# Fitting a minibinder to an archaeal alanyl-tRNA editing protein

A surface that mixes oily side chains with charged groups and exposed backbone poses a chemical problem: a binder must cover the nonpolar parts without leaving polar atoms stripped of water and unpaired. The site considered here, on an archaeal alanyl-tRNA editing protein, is such a surface.

Target sequence: MGTETLFWKDSYMKEFEARVVSVNGKEVALDRTCFFPQGGGQVGDTGFLNDVRVVDTRKDAEYNITHFLENDAQFKVGDAARGGIDWEKRYRTMRLHSAAHVVYYLMIDVFGEGCRLASSGIVNEKKDITDYLTESFDRERLAVVESRANELIKKGGEIRTWSDESKSNYRYWEVDGFPKMPCGGTHPKRLEEIGEIIVVRGKKPGAGKERVEITLK

Starting minibinder, 63 residues: HIDFKKYSLAELEEMEYEYYQMTGYDPEGVSADDSDSMDEEMLEKVRVLFDLFNYILMLLRAQ

In silico complex, binder last:
């Protein structure tokens, strides 16, 4: 019985009202939140609760979400609180997160069956970093991946996020033309919201591995 | 050593969820390079989760 996850009901919700359920110094738990907790490679949200800065958001194994405040909380259990996330940061993160899934499938298509994730890594408001295991790697095929990704984004279409009710807190991401992908992150509703992306080779992370970095143009 | 070829897609998807539950890691967000922060048993489970993730998506893509 974790925290009510408003961000899965509406990933565009950026302000909300909630009740405080626990306080421990700078750590505050609410009955519900739109703050995404760090997970699946996506960074935790920052923002505010009332007038206090939230500097990080984390979860435990039961999906209880903790808001880490910049200063000691003046809340009491049962208090009403108004929260807001740093929306520009979150929205850029959502765009990059969906871009990473599109690029993943196109990497498999272009580089072939031997290409697979070594790391789905880290996505934040600046970039996605993903490492791949692959037998071969060249900039020409990476450019094809970039071009096809941007074509799909420009064409647009619905990004569907959904869950099987039998699988607690286990969600899927899906767009036409690709299989469903397990992902509990936040995403835009439409591919065209991602905008144009840049896909480049990063610093090689190790033998047999290649790094692919995605930024928003 | 799990031989994924012995299992149906539905069985593999259930295994993926079971490993998600055991580890607390989303299959999409797990990196092989996170090994320094886990004990050996947990690391093996996380690797199985990641291998399941990759295998299932390749099967689905082939449809």
């Amino acid at each position: 019985m974790g925290t009510e996850t408003l961000f899965w009901k509406d990933s565009y919700m950026k302000e909300f009202e909630a009740r405080v359920v626990s306080v421990n110094g700078k750590e505050v738990a609410l009955d519900r939140t739109c703050f995404f907790p760090q997970g699946g490679g996506q960074v935790g949200d920052t923002g505010f609760l009332n007038d206090v800065r939230v500097v990080d958001t984390r979860k435990d194994a039961e999906y209880n979400i903790t808001h880490f405040l910049e200063n000691d909380a003046q809340f009491k259990v049962g208090d009403a609180a108004r929260g807001g996330i740093d929306w520009e940061k979150r929205y850029r993160t959502m765009r990059l997160h969906s871009a990473a899934h599109v690029v993943y499938y196109l990497m498999i298509d272009v580089f072939g069956e031997g290409c697979r994730l070594a790391s789905s890594g880290i996505v934040n408001e600046k970039k996605d970093i993903t490492d791949y295991l692959t037998e071969s790697f060249d900039r020409e095929r990476l450019a094809v991946v970039e071009s096809r990704a941007n074509e799909l984004i420009k064409k647009g279409g619905e990004i569907r996020t959904w869950s099987d009710e039998s699988k607690s807190n286990y969600r899927y991401w899906e767009v036409d033309g690709f299989p469903k992908m397990p992902c509990g992150g936040t995403h835009p509703k439409r591919l065209e919201e991602i905008g144009e992306i840049i896909v480049v080779r990063g610093k090689k992370p190790g033998a047999g591995k290649e790094r692919v970095e995605i930024t928003l143009k | 050593h799990i031989d994924f070829k012995k299992y149906s897609l539905a069985e593999l998807e259930e295994m993926e969820y079971e490993y998600y539950q055991m580890t607390g890691y989303d299959p999409e967000g797990v990196s092989a390079d996170d090994s320094d922060s886990m004990d050996e048993e947990m690391l093996e489970k996380v690797r199985v989760l990641f291998d399941l993730f990759n295998y299932i998506l390749m099967l689905l893509r082939a449809q």

The binder meets the site with helix 1, helix 3 and the loop after helix 1. Each mutant is compared with the reference, meaning the best design so far. All structures and changes in binding come from computation, not experiment. Residues belong to the binder unless marked as the target's.

## 1. L57Q

L57, in helix 3, rests against target Y104. Glutamine here is predicted to be highly advantageous, and the mutant becomes the reference.

Q57 lies against target Y105 and hydrogen bonds to it and to the backbone of target K180. F53 also gains contact with target Y104, although E28 loses a hydrogen bond to target H97. The amide probably satisfies polar groups that leucine cannot.

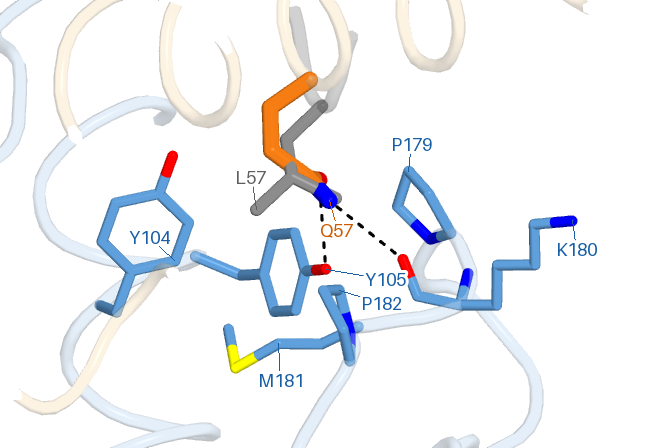
L57Q near target Y104, Y105 and K180, with the old side chain gray, the new one orange and target residues blue. Dashes in these pictures mark polar contacts in a single prediction; some don't hold up in repeat predictions, and the text doesn't count them.

## 2. A32T/Q57I

A32, in helix 2, grazes target S120 and G121, while Q57 bonds to target Y105 and K180. The pair is predicted to be severely damaging, and no reliable binding pose emerges. Losing the glutamine's hydrogen bonds is a plausible cause, but A32T may contribute.

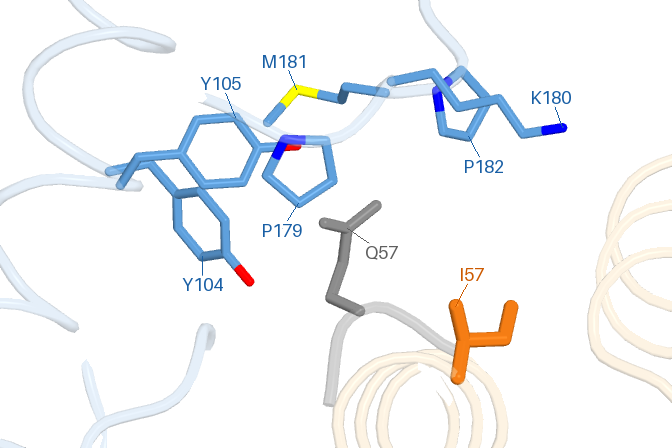
Q57I overlaid on the reference pose, near target Y104, Y105 and K180.

## 3. Y17L

Y17, in helix 1, lies against target K167 and Y170 and hydrogen bonds to the backbone of target S168. The substitution is predicted to be damaging. Leucine keeps the packing but loses the hydrogen bond, suggesting that tyrosine's reach and hydroxyl matter here.

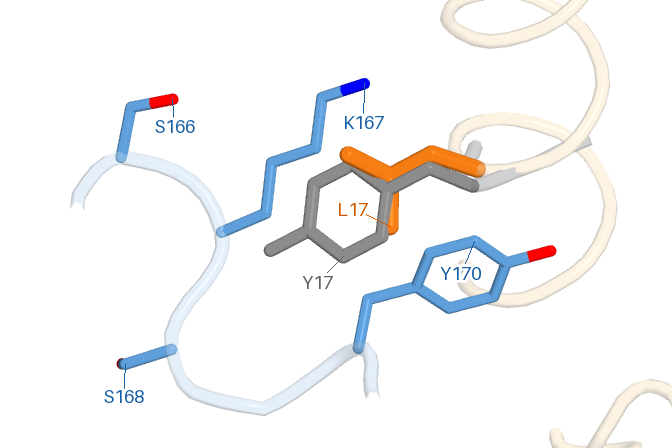
Y17L beside target K167, S168 and Y170.

## 4. E13R/D26N

E13, in helix 1, forms a salt bridge with target K180. In the loop, D26 touches target G40 and bonds to the backbone of target G184. Together, the substitutions are predicted to be damaging.

R13 bonds to the backbone of target K180 but brings like charges together, and N26 only brushes target G184. Y17 and Q57 lose their bonds to the target backbone, and R61 its salt bridge with target D109. Removing either acid could be responsible.

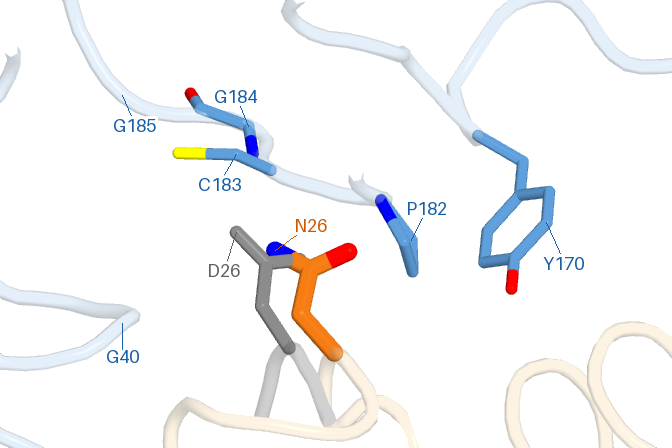
D26N near target G40, C183 and G184.

## 5. G29N/D33L

Loop residue G29 shares a backbone hydrogen bond with target G41, and D33, in helix 2, skims target I122. This mutant is predicted to be damaging. N29 instead contacts target G40 and bonds to its backbone, while L33 finds no lasting partner. The loop may need glycine's flexibility, or an exposed leucine may be costly.

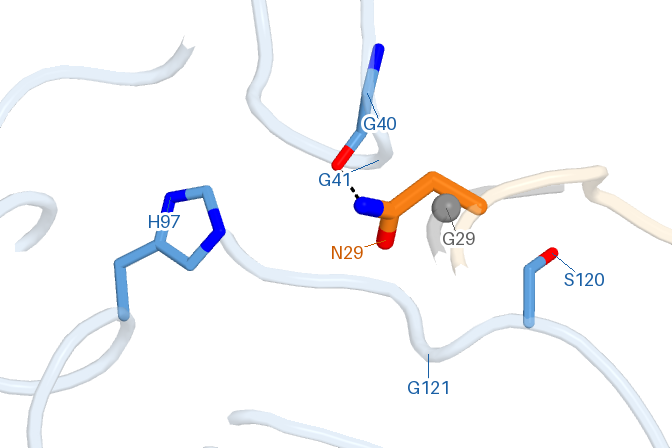
G29N near target G40, G41 and S120.

## 6. F53N/L60G

In helix 3, F53 nestles among target Y104, L117, M181 and P182, and L60 covers target P179 and K180. The change is predicted to be severely damaging.

The binder shifts, with N53 hydrogen bonding to target Y104 and G60 scarcely reaching target P179. Lost nonpolar burial is a likely cause, and glycine may also weaken the helix.

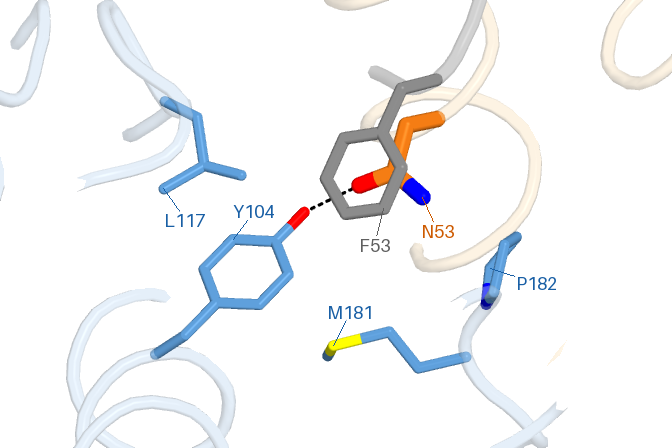
F53N among target Y104, L117, M181 and P182.

## 7. Y20F/L60A

Y20, in helix 1, contacts target N169 and Y170 and bonds to the former's backbone. L60 meets target P179 and K180. These substitutions are predicted to be tolerated, with little net change, so the reference stays.

F20 keeps the ring contacts, and A60 still reaches target P179. Neither the hydroxyl nor the full leucine seems essential, although opposing effects could cancel.

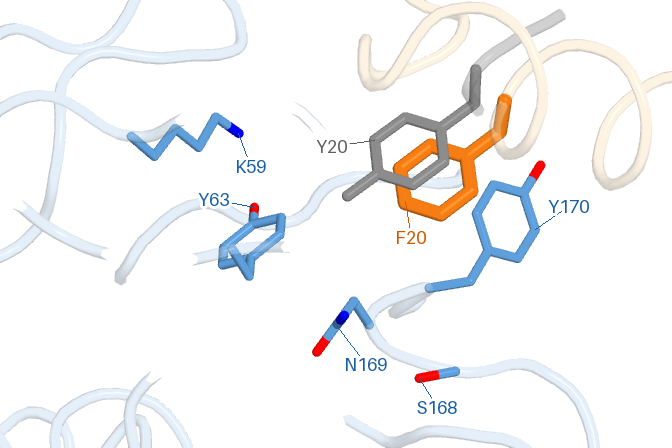
Y20F beside target S168, N169 and Y170.

## 8. Y20F/F50I

The same substitution beside target N169 and Y170 now accompanies one at F50, which lies in helix 3 against target A118 and S119. The combination is predicted to be advantageous, and both are carried forward.

F20 retains its packing, while I50 only lightly touches target L117 and A118. E14 gains a salt bridge with target K167, but it does so in mutant 7 too. The contacts do not readily explain the gain.

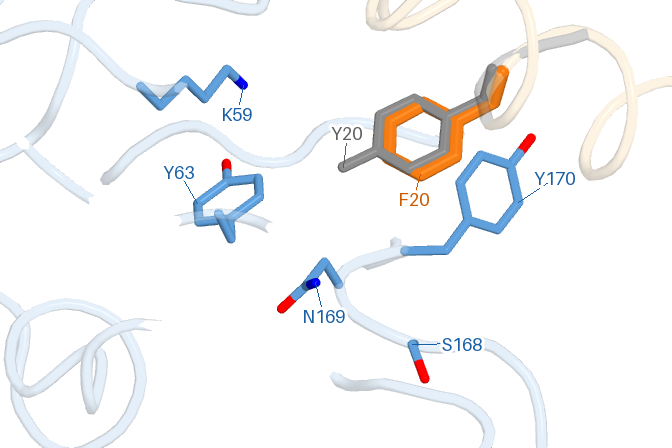
Y20F with target N169 and Y170 nearby.

## 9. E14L

E14, in helix 1, pairs with target K167 in the reference. Leucine is predicted to be severely damaging, and the binder cannot be placed with confidence. This single substitution suggests that the negative charge matters, although the salt bridge comes and goes among earlier models and may not explain the whole loss.

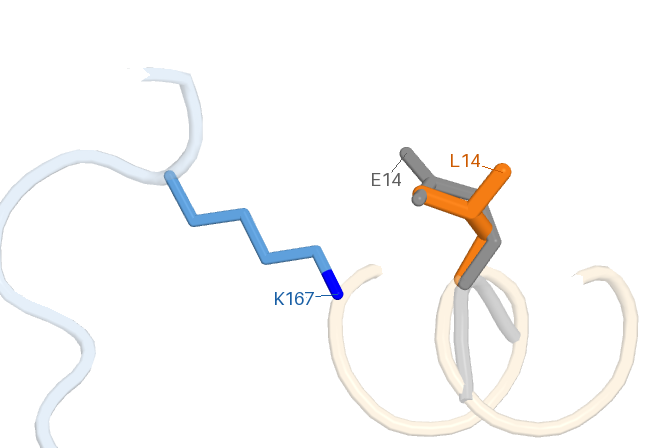
E14L overlaid on the reference pose, beside target K167.

## 10. F20I/F53Y

F20 leans on target N169 and Y170, while F53 occupies the patch formed by target Y104, L117, M181 and P182. This pair is predicted to be severely damaging, and yields no trustworthy pose. A hydroxyl may fit poorly in the nonpolar patch, or isoleucine may be a poor replacement for the flat ring at position 20.

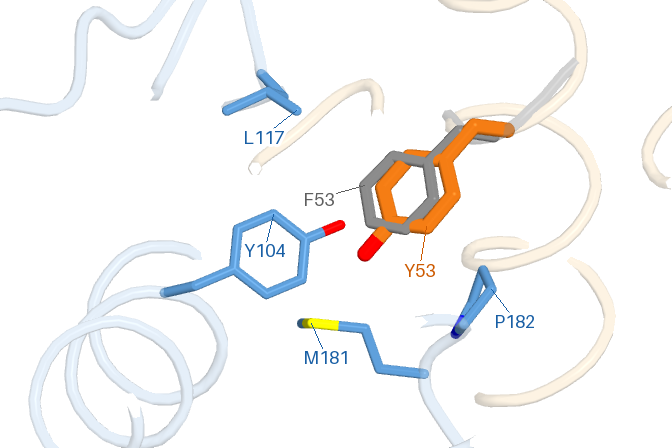
F53Y overlaid on the reference pose, among target Y104, L117, M181 and P182.

## 11. D26E/E28M

In the loop, D26 touches target G40 and C183 and bonds to the backbone of target G184. E28 lies against target H101, M181 and C183. The mutant is predicted to be advantageous and becomes the reference.

E26 keeps the links to target C183 and G184. M28 settles among target H101, Y104, L117 and M181, and its backbone bonds to target S120. Methionine plausibly suits these largely nonpolar surroundings better than a carboxylate does, but neither substitution is tested alone.

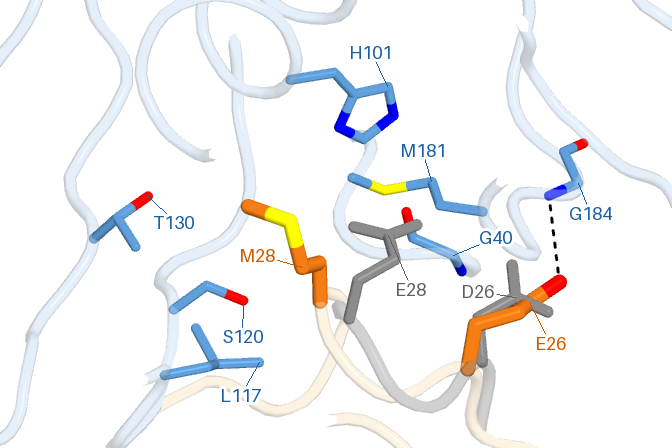
D26E/E28M near target H101, L117, S120, M181 and G184.

## 12. E16F

E16, in helix 1, hydrogen bonds to target Y170 and touches target P182. Phenylalanine is predicted to be damaging. Its ring contacts both residues but cannot make the hydrogen bond, and P27 loses contact with target P182. Added bulk apparently does not repay the lost polar interaction.

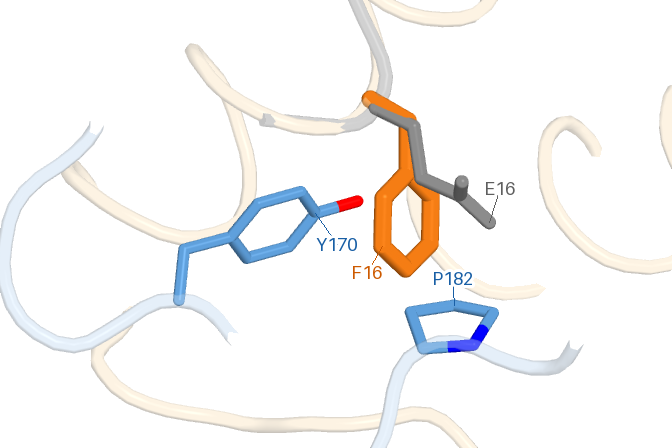
E16F beside target Y170 and P182.

## 13. F20S/F53P

F20 covers target N169 and Y170, and F53 sits among target Y104, L117, M181 and P182. Replacing both rings is predicted to be severely damaging. S20 and P53 make only glancing contact with target Y170 and Y104, respectively, and S31 loses its backbone bond to target S120. Lost packing probably contributes, and proline may distort helix 3.

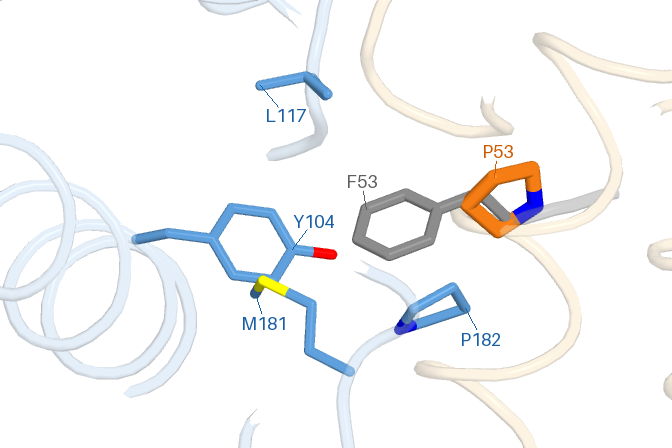
F53P among target Y104, L117, M181 and P182.

## 14. I50V

I50 now rests on target L117. Valine is predicted to be tolerated, with essentially no change, and the reference keeps isoleucine. V50 makes the same contact, so the extra carbon appears to add little.

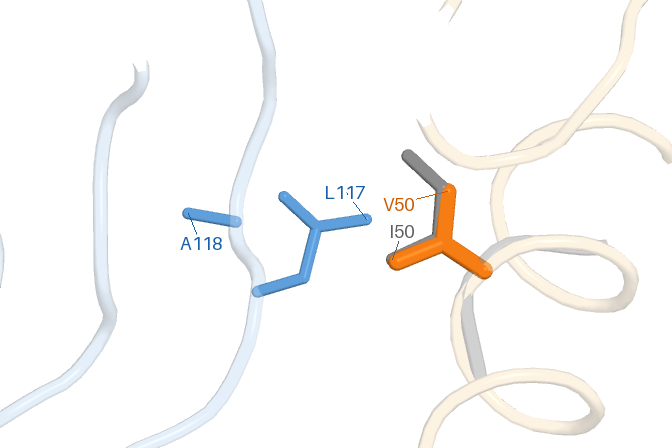
I50V beside target L117 and A118.

## 15. I50F/F53G

I50 and F53 both touch target L117, and F53 also reaches target Y104, M181 and P182. The combination is predicted to be damaging.

F50 spreads across target L117, A118 and S119, but G53 makes no stable contact, and M28 loses target M181. A ring at position 50 seems unable to replace one at 53, though the loss is milder than in the other mutants lacking F53.

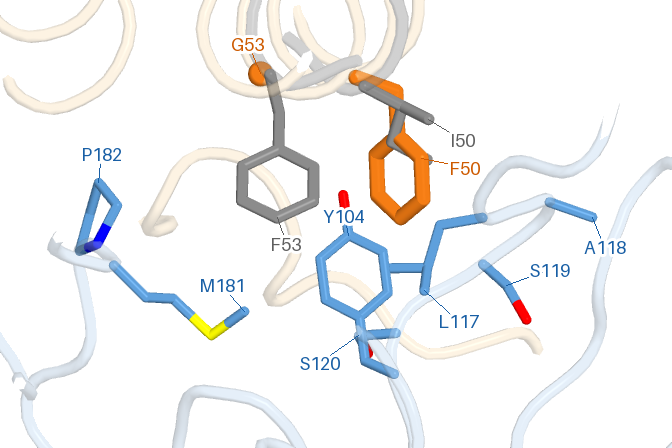
I50F/F53G near target Y104, L117, A118, S119 and M181.

## 16. E14Y/P27I

E14 pairs with target K167, and loop residue P27 sits against target P182. These substitutions are predicted to be damaging. Y14 hardly reaches the lysine, while I27 contacts target L117 instead. The cost may come from the missing salt bridge, the loss of proline's rigidity, or both.

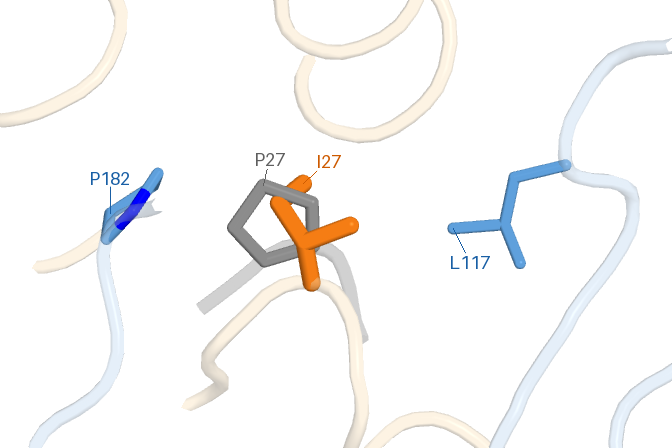
P27I near target L117 and P182.

## What the target asks of a binder

The best design is mutant 11, which carries Y20F/D26E/E28M/F50I/L57Q. Relative to the start, this set is predicted to be highly advantageous, and the interface is modelled with confidence.

Final sequence: HIDFKKYSLAELEEMEYEYFQMTGYEPMGVSADDSDSMDEEMLEKVRVLIDLFNYIQMLLRAQ

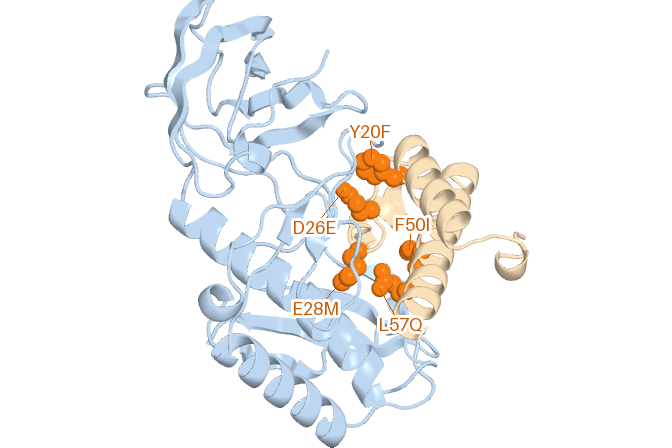
The final complex, with the target pale blue, the binder pale orange and side chains that differ from the start as orange spheres.

The predictions favor a nonpolar center, with F53 and M28 against target Y104, L117 and M181. Beside it they favor glutamine at 57, bonding to target Y105 and the backbone of target K180, the only gain traced to a single substitution. Isoleucine or valine serves at 50, and alanine appears acceptable at 60.

Along helix 1, the favored side chains are glutamates at 13 and 14 facing target K180 and K167, a hydrogen-bonding glutamate at 16, tyrosine at 17 and an aromatic ring at 20. The preferred loop keeps an acid at 26, proline at 27 and glycine at 29, with its backbone bonding to target S120.

The predictions argue against trading the polar groups at 14, 16, 17 or 57 for purely nonpolar ones. They also disfavor replacing F53 or setting a positive charge beside target K180, though these lessons, like those for positions 20 and 60 and the loop, rest on paired substitutions and are less certain.